The target was FKBP1A, a small peptidyl-prolyl isomerase known for binding FK506 and rapamycin. The site was its aromatic pocket and the loops around the rim, and the binder was a nanobody, numbered here sequentially along its chain. Structures and binding effects throughout are computed predictions, not laboratory findings.

Target: MGVQVETISSGDGRTFPKRGQTCVVHYTGMLEDGKKFDSSRDRNKPFKFTLGKQEVIRGWEEGVAQMSVGQRAKLIISPDYAYGATGHPGIIPPHATLVFDVELLKLE

Starting nanobody: QVQLVESGGGLVQPGGRLRLSCAASGFTKKIYGMQWYRQSPGTERELVAAISSSSGITDYGDSVKGRFTISRDNAKTTVYLEMNSLKPEDTATYYCSAEVGLRRYWGRGTQVTVSS

Computed backbone of the complex, before any changes:
Amino acid sequence: MGVQVETISSGDGRTFPKRGQTCVVHYTGMLEDGKKFDSSRDRNKPFKFTLGKQEVIRGWEEGVAQMSVGQRAKLIISPDYAYGATGHPGIIPPHATLVFDVELLKLE
Amino acid sequence: QVQLVESGGGLVQPGGRLRLSCAASGFTKKIYGMQWYRQSPGTERELVAAISSSSGITDYGDSVKGRFTISRDNAKTTVYLEMNSLKPEDTATYYCSAEVGLRRYWGRGTQVTVSS
Repeated sequence: MGVQVETISSGDGRTFPKRGQTCVVHYTGMLEDGKKFDSSRDRNKPFKFTLGKQEVIRGWEEGVAQMSVGQRAKLIISPDYAYGATGHPGIIPPHATLVFDVELLKLE
Repeated sequence: QVQLVESGGGLVQPGGRLRLSCAASGFTKKIYGMQWYRQSPGTERELVAAISSSSGITDYGDSVKGRFTISRDNAKTTVYLEMNSLKPEDTATYYCSAEVGLRRYWGRGTQVTVSS
């Protein structure tokens, strides 16, 4: 249970986010059946969050920390690392496994 | 600016009751759901209770089921935690959190101390 990181495109293999750094990413979030529910690419605006402050779901905290700059990866996130038993009905079903296509653009 | 403000903590005897409140303000987007977490020194924050804003579906940590109840006031984006049959093990800082998309916001916490 947790997050699995499957590389789509390699990063530099050496520059990894540290606690306190801001991660700048593009992402597409999908349900397990492939249905898109959110995408920064559709908005043409990168998403930013600071690692280690629990500002995002746990699957992202742990998954993006394993990515190097420039890497694009699929994050497969179990419900307990995402929105759990409640979900957010109308958007995310209860007990949903989520798949994110995430590209780590840079650190700030 | 986004704020989550907890209140209602205090010192109470075992078997007692407390009601915590968390008021959300400054949110420009709809809150997906709100939660209560707690943390004792030397431990990780643990989920106590959660409620979905749209459906009212709730979830509880195993150690508090049947004793704690989460509820909300939809009109004011306020959530409550009714705590009954309190035990010394419930002593912790209680934090309110709110989710908007991927983002999770945290309050500063309110202390609950259960001791005889």

The nanobody's CDR3 reached into the pocket, while CDR1 and CDR2 lay against the target loop running from Y83 to P94. Each mutant was built on, and compared with, the best design so far, called the baseline. Replacements always refer to the binder.

## Mutant 1: G33→S + R103→K

G33 in CDR1 grazed target H88. R103 in CDR3 rested on target F47 and hydrogen-bonded to the K48 backbone. The predicted consequence for complex formation was a large loss, with no reliable placement of the binder. Lysine keeps the charge but lacks arginine's flat guanidinium group, which may have mattered, though either replacement could have been responsible.

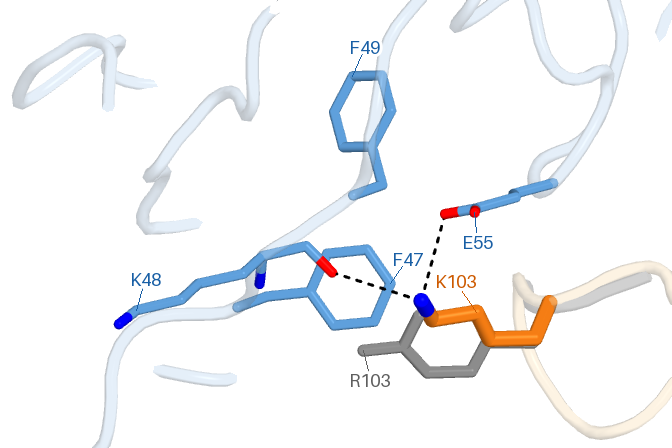
R103→K near target F47, K48 and E55, with the old side chain gray, the new one orange and target residues blue. Here and below, any dashes link polar atoms that lie close in one sampled model; the discussion ignores those that don't recur across predictions.

## Mutant 2: S52→R + R103→M

S52 in CDR2 lightly brushed target G87, H88 and P89, and R103 was again the other position. In silico, affinity fell sharply, and no convincing complex emerged. Methionine cannot reproduce arginine's side-chain hydrogen bonds, but a bulky residue at 52 might equally have crowded the loop.

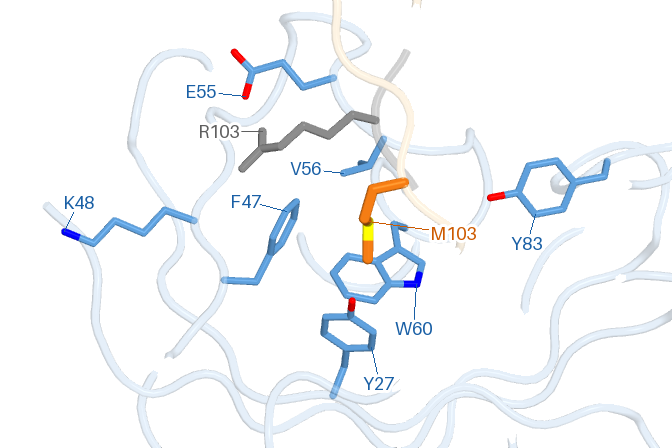
R103→M beside target F47, K48, E55 and W60.

## Mutant 3: S54→E

S54 in CDR2 hydrogen-bonded to the backbone of target P89. Predicted binding hardly changed, and the baseline stayed. Glutamate only skimmed P89, suggesting that the original bond contributed little.

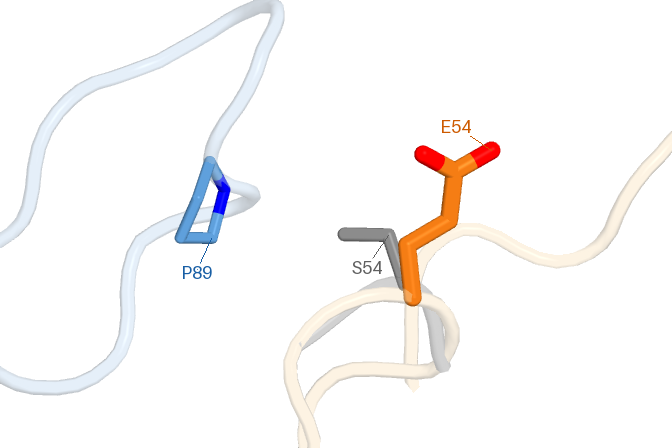
S54→E next to target P89.

## Mutant 4: Y32→V + E99→F

Y32 in CDR1 lay against target H88 and I91, with a backbone hydrogen bond to H88. E99 in CDR3 touched Y83 and also bonded to H88. Modelled recognition of the target deteriorated. V32 kept only its packing against H88, while F99 met target V56, I57 and Y83. New contacts elsewhere apparently failed to offset the lost bonds to H88 and CDR2's looser hold on P89.

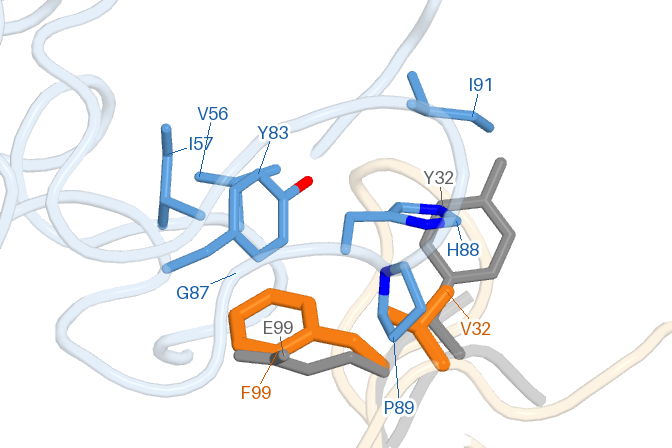
Y32→V + E99→F among target V56, I57, Y83, H88 and I91.

## Mutant 5: G33→Q

G33, having no side chain, made only glancing contact with target H88. This mutant was predicted to bind more avidly and became the baseline. Glutamine hydrogen-bonded to target T86 and the Y83 backbone, although binder E99 lost its bond to H88. A long polar side chain probably reached partners that glycine could not.

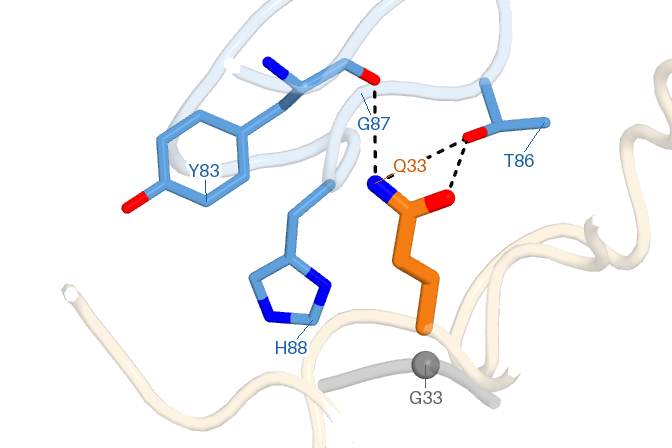
G33→Q with target Y83, T86, G87 and H88.

## Mutant 6: Y32→R

Y32 now nestled against target Y83, H88 and I91, retaining its backbone bond to H88. Against the baseline, the mutant lost heavily on predicted affinity and could not be placed reliably. A flexible, charged side chain seemed a poor substitute for a broad ring on this largely aromatic and hydrophobic patch.

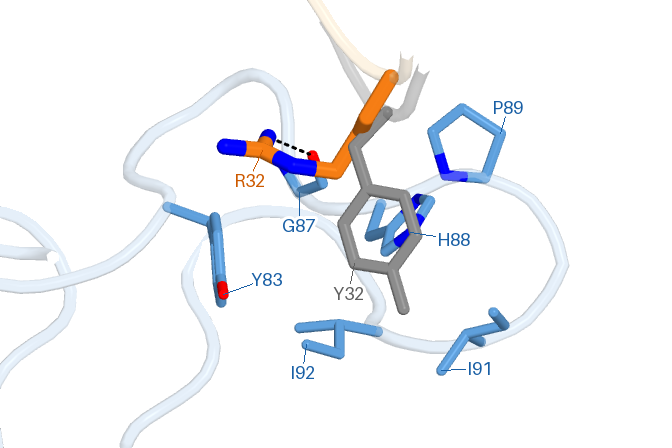
Y32→R beside target Y83, H88, I91 and I92.

## Mutant 7: S52→G + S54→E

Both serines sat loosely along the target loop, S52 near T86, G87 and P89, and S54 near H88 and P89. The computed effect on complex formation was negligible, so the baseline stood. G52 grazed T86 and E54 grazed H88. Binder Y32 and E99 shed some contacts while R104 gained one with target V56, so neither serine appeared essential.

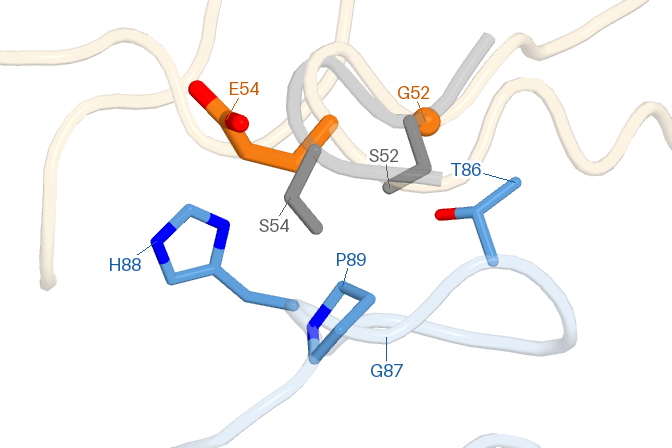
S52→G + S54→E along target T86, G87, H88 and P89.

## Mutant 8: L102→V + R104→K

L102 filled the pocket formed by target Y27, F47, I57, W60 and F100, and bonded backbone to backbone with I57. R104 made a similar bond with target E55. In silico, affinity rose, and both replacements were carried forward.

Valine touched less of the pocket but kept F47, W60, F100 and the backbone bond. K104 kept its own bond and added packing against V56. Binder R103 gained a salt bridge to target E55, and S52 settled against T86. The smaller residues may have let CDR3 seat better, though their contributions could not be separated.

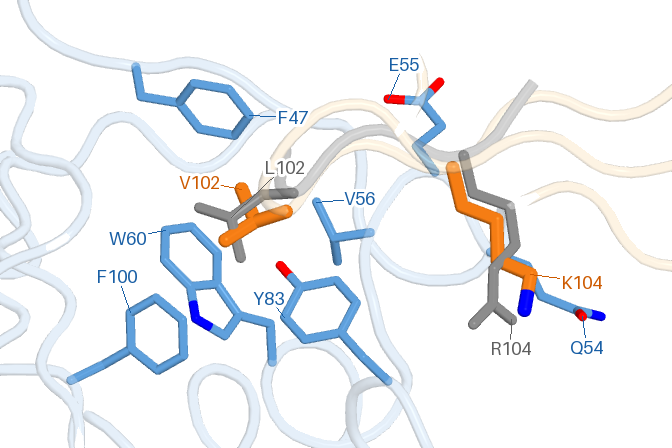
L102→V + R104→K with target F47, E55, V56, W60 and F100.

## Mutant 9: S54→E + V102→L

S54 touched target H88 and bonded to the P89 backbone, while V102 occupied the pocket. Predicted binding decreased. E54 merely brushed H88. Leucine regained packing against Y27 and I57, but the binder's R103 salt bridge disappeared, as did the S52 and K104 packing just gained. Since S54→E had been harmless before, leucine was the likelier cause: touching more of a pocket need not mean fitting it better.

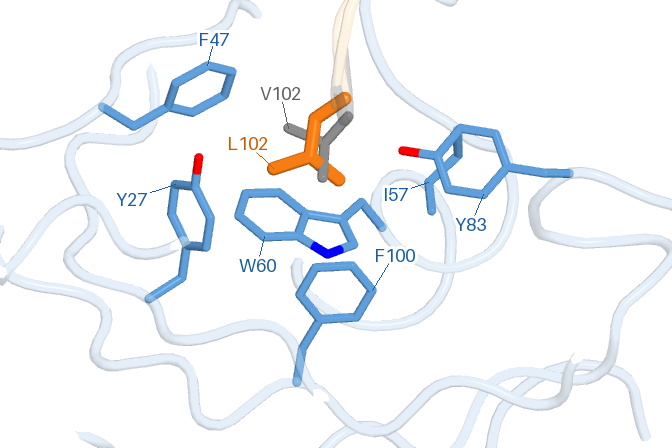
V102→L among target Y27, F47, I57, W60 and F100.

## Mutant 10: K29→R + V100→A

Neither K29 in CDR1 nor V100 in CDR3 had a lasting contact with the target. Modelled recognition improved, making this the baseline. R29 formed a salt bridge with target D38, despite sitting near the positively charged R43, and binder S52 bonded to the G87 backbone. The bridge may have helped, although it did not persist in later baselines. A100 stayed clear of the target, so any effect it had was presumably indirect.

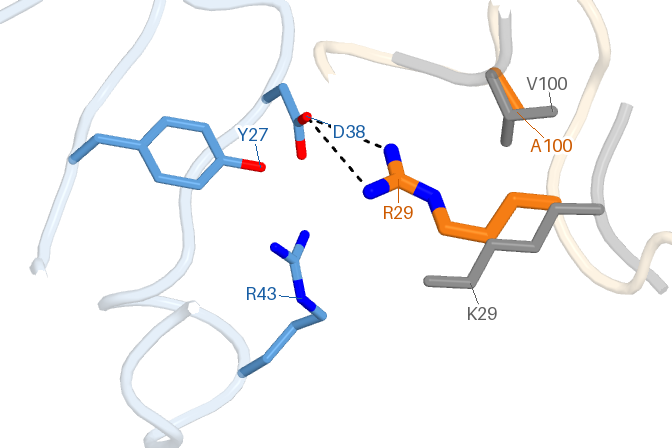
K29→R + V100→A with target Y27, D38 and R43.

## Mutant 11: S55→F + I57→R + E99→T

In CDR2, S55 rested on target P89 and binder I57 on T86, while E99 in CDR3 leaned against Y83. The mutant was expected to bind more avidly, and all three replacements were kept.

F55 lay against P89, a natural pairing of aromatic ring and proline. R57 stretched across T86, P89 and P94 and bonded to the T86 backbone, while T99 retained Y83. Binder Q33 gained a bond to the G87 backbone as S52 lost its own, and Y32 gave up I91 and its H88 bond. Broader coverage of the loop plausibly outweighed those losses, but no single replacement could be credited.

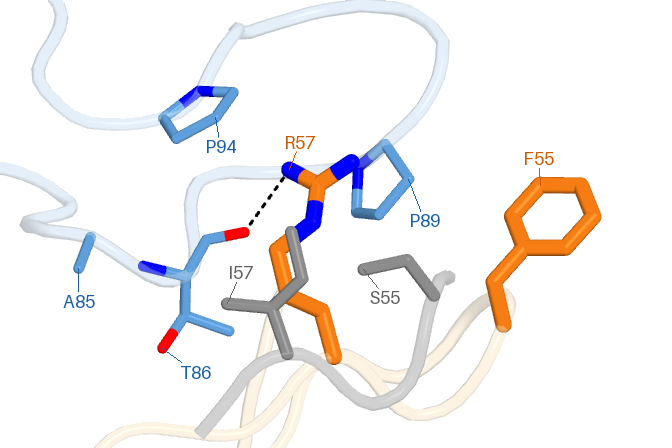
I57→R + S55→F against target A85, T86, P89 and P94.

## Mutant 12: Y32→A + G101→E + V102→I

Y32 touched target Y83, H88 and I92, G101 made a backbone bond to Y83, and V102 met Y27, F47, W60 and F100. On predicted affinity, the mutant fell far behind the baseline. I102 preserved the pocket contacts, but A32 lost I92, and E101 brought negative charge close to target D38. Binder R103 also lost its salt bridge, and R57 its contact with P89. Repulsion and reduced packing probably both contributed.

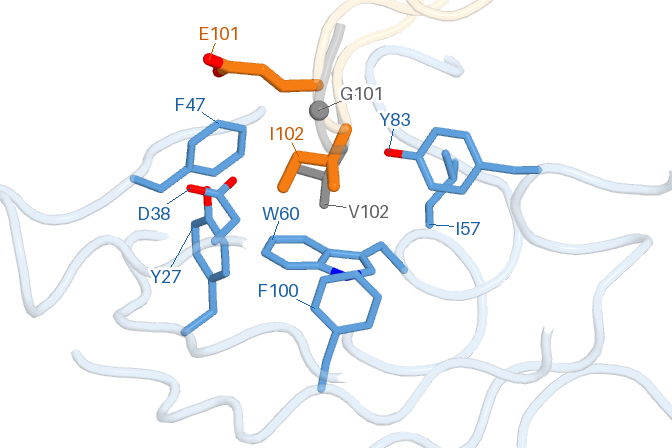
V102→I + G101→E near target Y27, D38, F47, W60 and Y83.

## Mutant 13: I31→M + G101→D

I31 in CDR1 just reached target H88, and G101 bonded to Y83 through its backbone. The predicted result for complex formation was a loss. M31 remained marginal, and binder K30 slipped off H88. D101 kept the Y83 bond but, like glutamate, put an acid beside target D38, again suggesting repulsion.

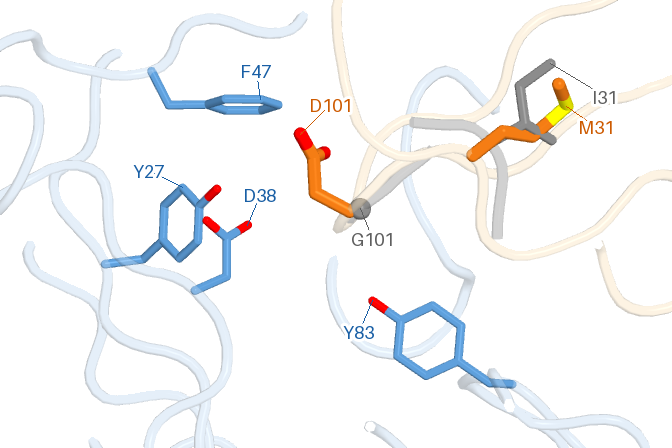
G101→D + I31→M with target Y27, D38, F47 and Y83.

## Mutant 14: V102→F

V102 sat within the pocket's aromatic lining, its backbone bonded to target I57. In silico, affinity dropped steeply, and the binder found no dependable position. Phenylalanine might seem suited to such a lining, but it was probably too large with CDR3 entering this way.

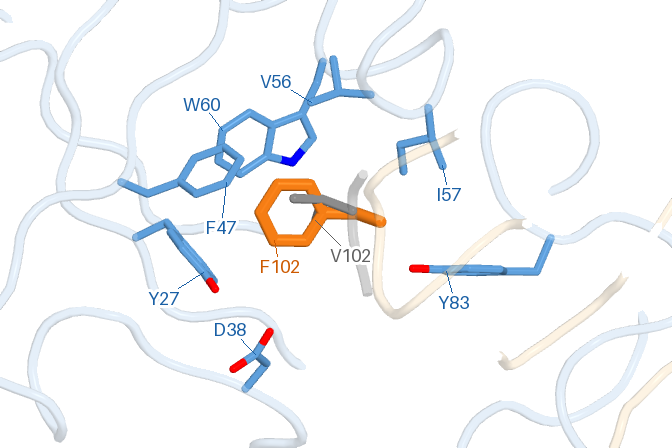
V102→F among target Y27, F47, V56, I57 and W60.

## Mutant 15: S54→F + R57→Q + K104→P

S54 touched target P89, and R57 spanned T86, P89 and P94. K104 lay against target V56 and I57 and bonded to the E55 backbone. Predicted binding decreased greatly, leaving no trustworthy complex. Proline lacks a backbone NH and could have broken the E55 bond, while glutamine offers less reach than arginine. The individual effects remained unresolved.

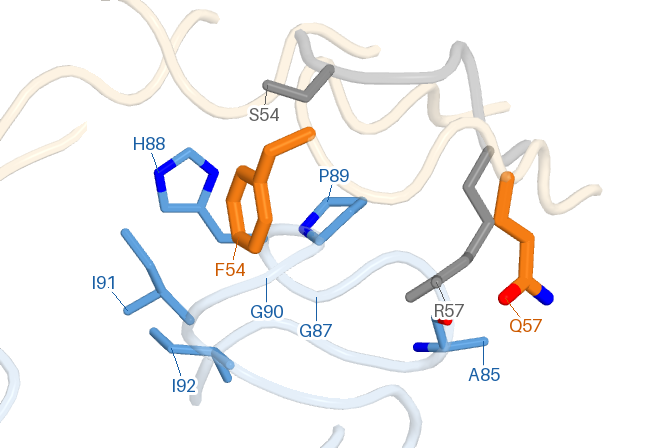
R57→Q + S54→F, overlaid on the baseline's pose, near target A85, H88, P89 and I92.

## Mutant 16: R29→L + Y32→H

R29 now sat near target R43 without a steady salt bridge, and Y32 touched Y83, H88 and I92. Modelled recognition deteriorated markedly. L29 made no lasting contact, and H32 held only H88. Binder K30 lost H88, and R103 lost its bridge to E55. The smaller ring likely covered too little of the patch, though the replacement at 29 may have shared the blame.

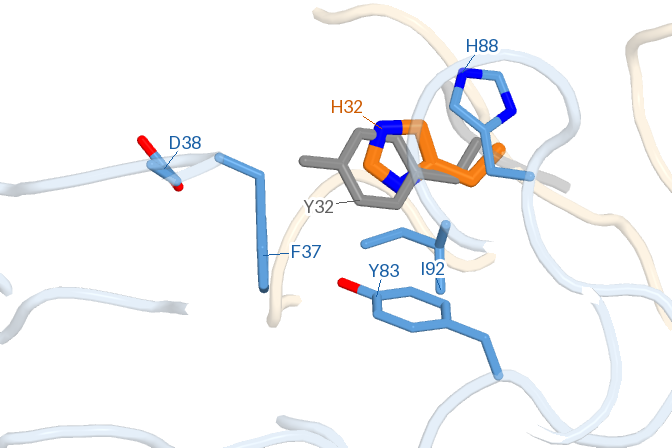
Y32→H beside target Y83, H88 and I92.

## Mutant 17: Q33→A + V102→I

Q33 hydrogen-bonded to the backbones of target Y83 and G87, and V102 occupied the pocket. The mutant was predicted to bind less avidly. Alanine lost those bonds and only skimmed T86 and G87, while I102 lost F47. The missing bonds were a likely cause, consistent with mutant 5, although isoleucine may also have fitted less well.

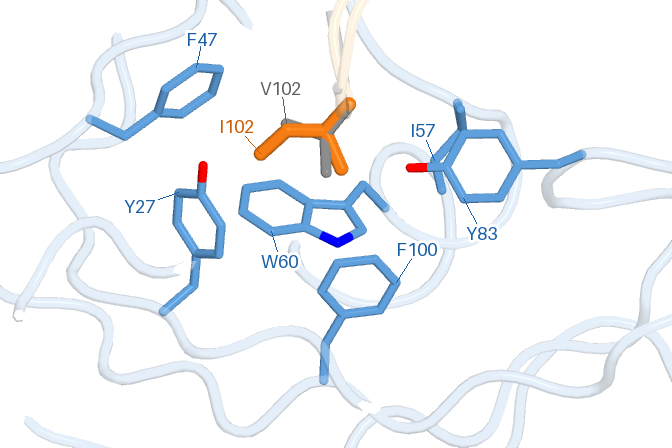
V102→I among target Y27, F47, W60 and F100.

## What the target wants

The best design was mutant 11, carrying K29→R + G33→Q + S55→F + I57→R + E99→T + V100→A + L102→V + R104→K. Its modelled interface was confident, and its predicted binding far exceeded that of the start.

Final nanobody: QVQLVESGGGLVQPGGRLRLSCAASGFTRKIYQMQWYRQSPGTERELVAAISSSFGRTDYGDSVKGRFTISRDNAKTTVYLEMNSLKPEDTATYYCSATAGVRKYWGRGTQVTVSS

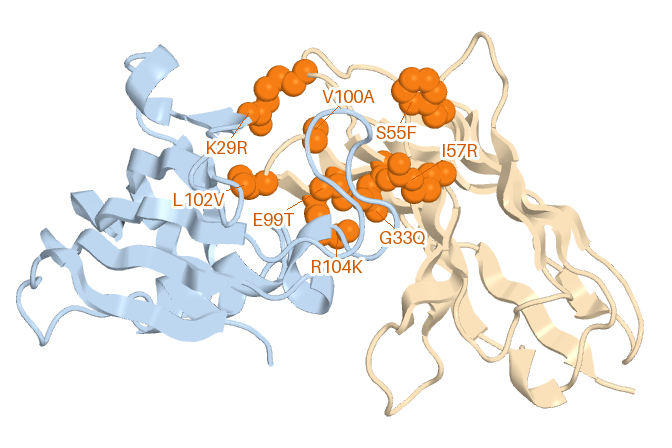
The final complex, with the target pale blue, the binder pale orange and side chains that differ from the start as orange spheres.

In the pocket, the predictions favored a compact hydrophobic residue, valine, at binder position 102. Around it, G101, V102 and K104 made backbone bonds to target Y83, I57 and E55, and framework W106 held Q54. Arginine at 103 suited the rim formed by target F47, K48 and E55, although it was never replaced alone.

Along the target's Y83 to P94 loop, the predictions favored tyrosine at binder position 32 for broad packing and glutamine at 33 for backbone hydrogen bonds. Phenylalanine at 55 and arginine at 57 were favored as a set with threonine at 99, and arginine at 29 together with alanine at 100. Position 54 tolerated glutamate in the earlier baselines.

The predictions argued against phenylalanine at 102 and arginine at 32. From combined replacements, they also cautioned against smaller residues at 32, leucine or isoleucine at 102, proline at 104, and an acid at 101 facing target D38.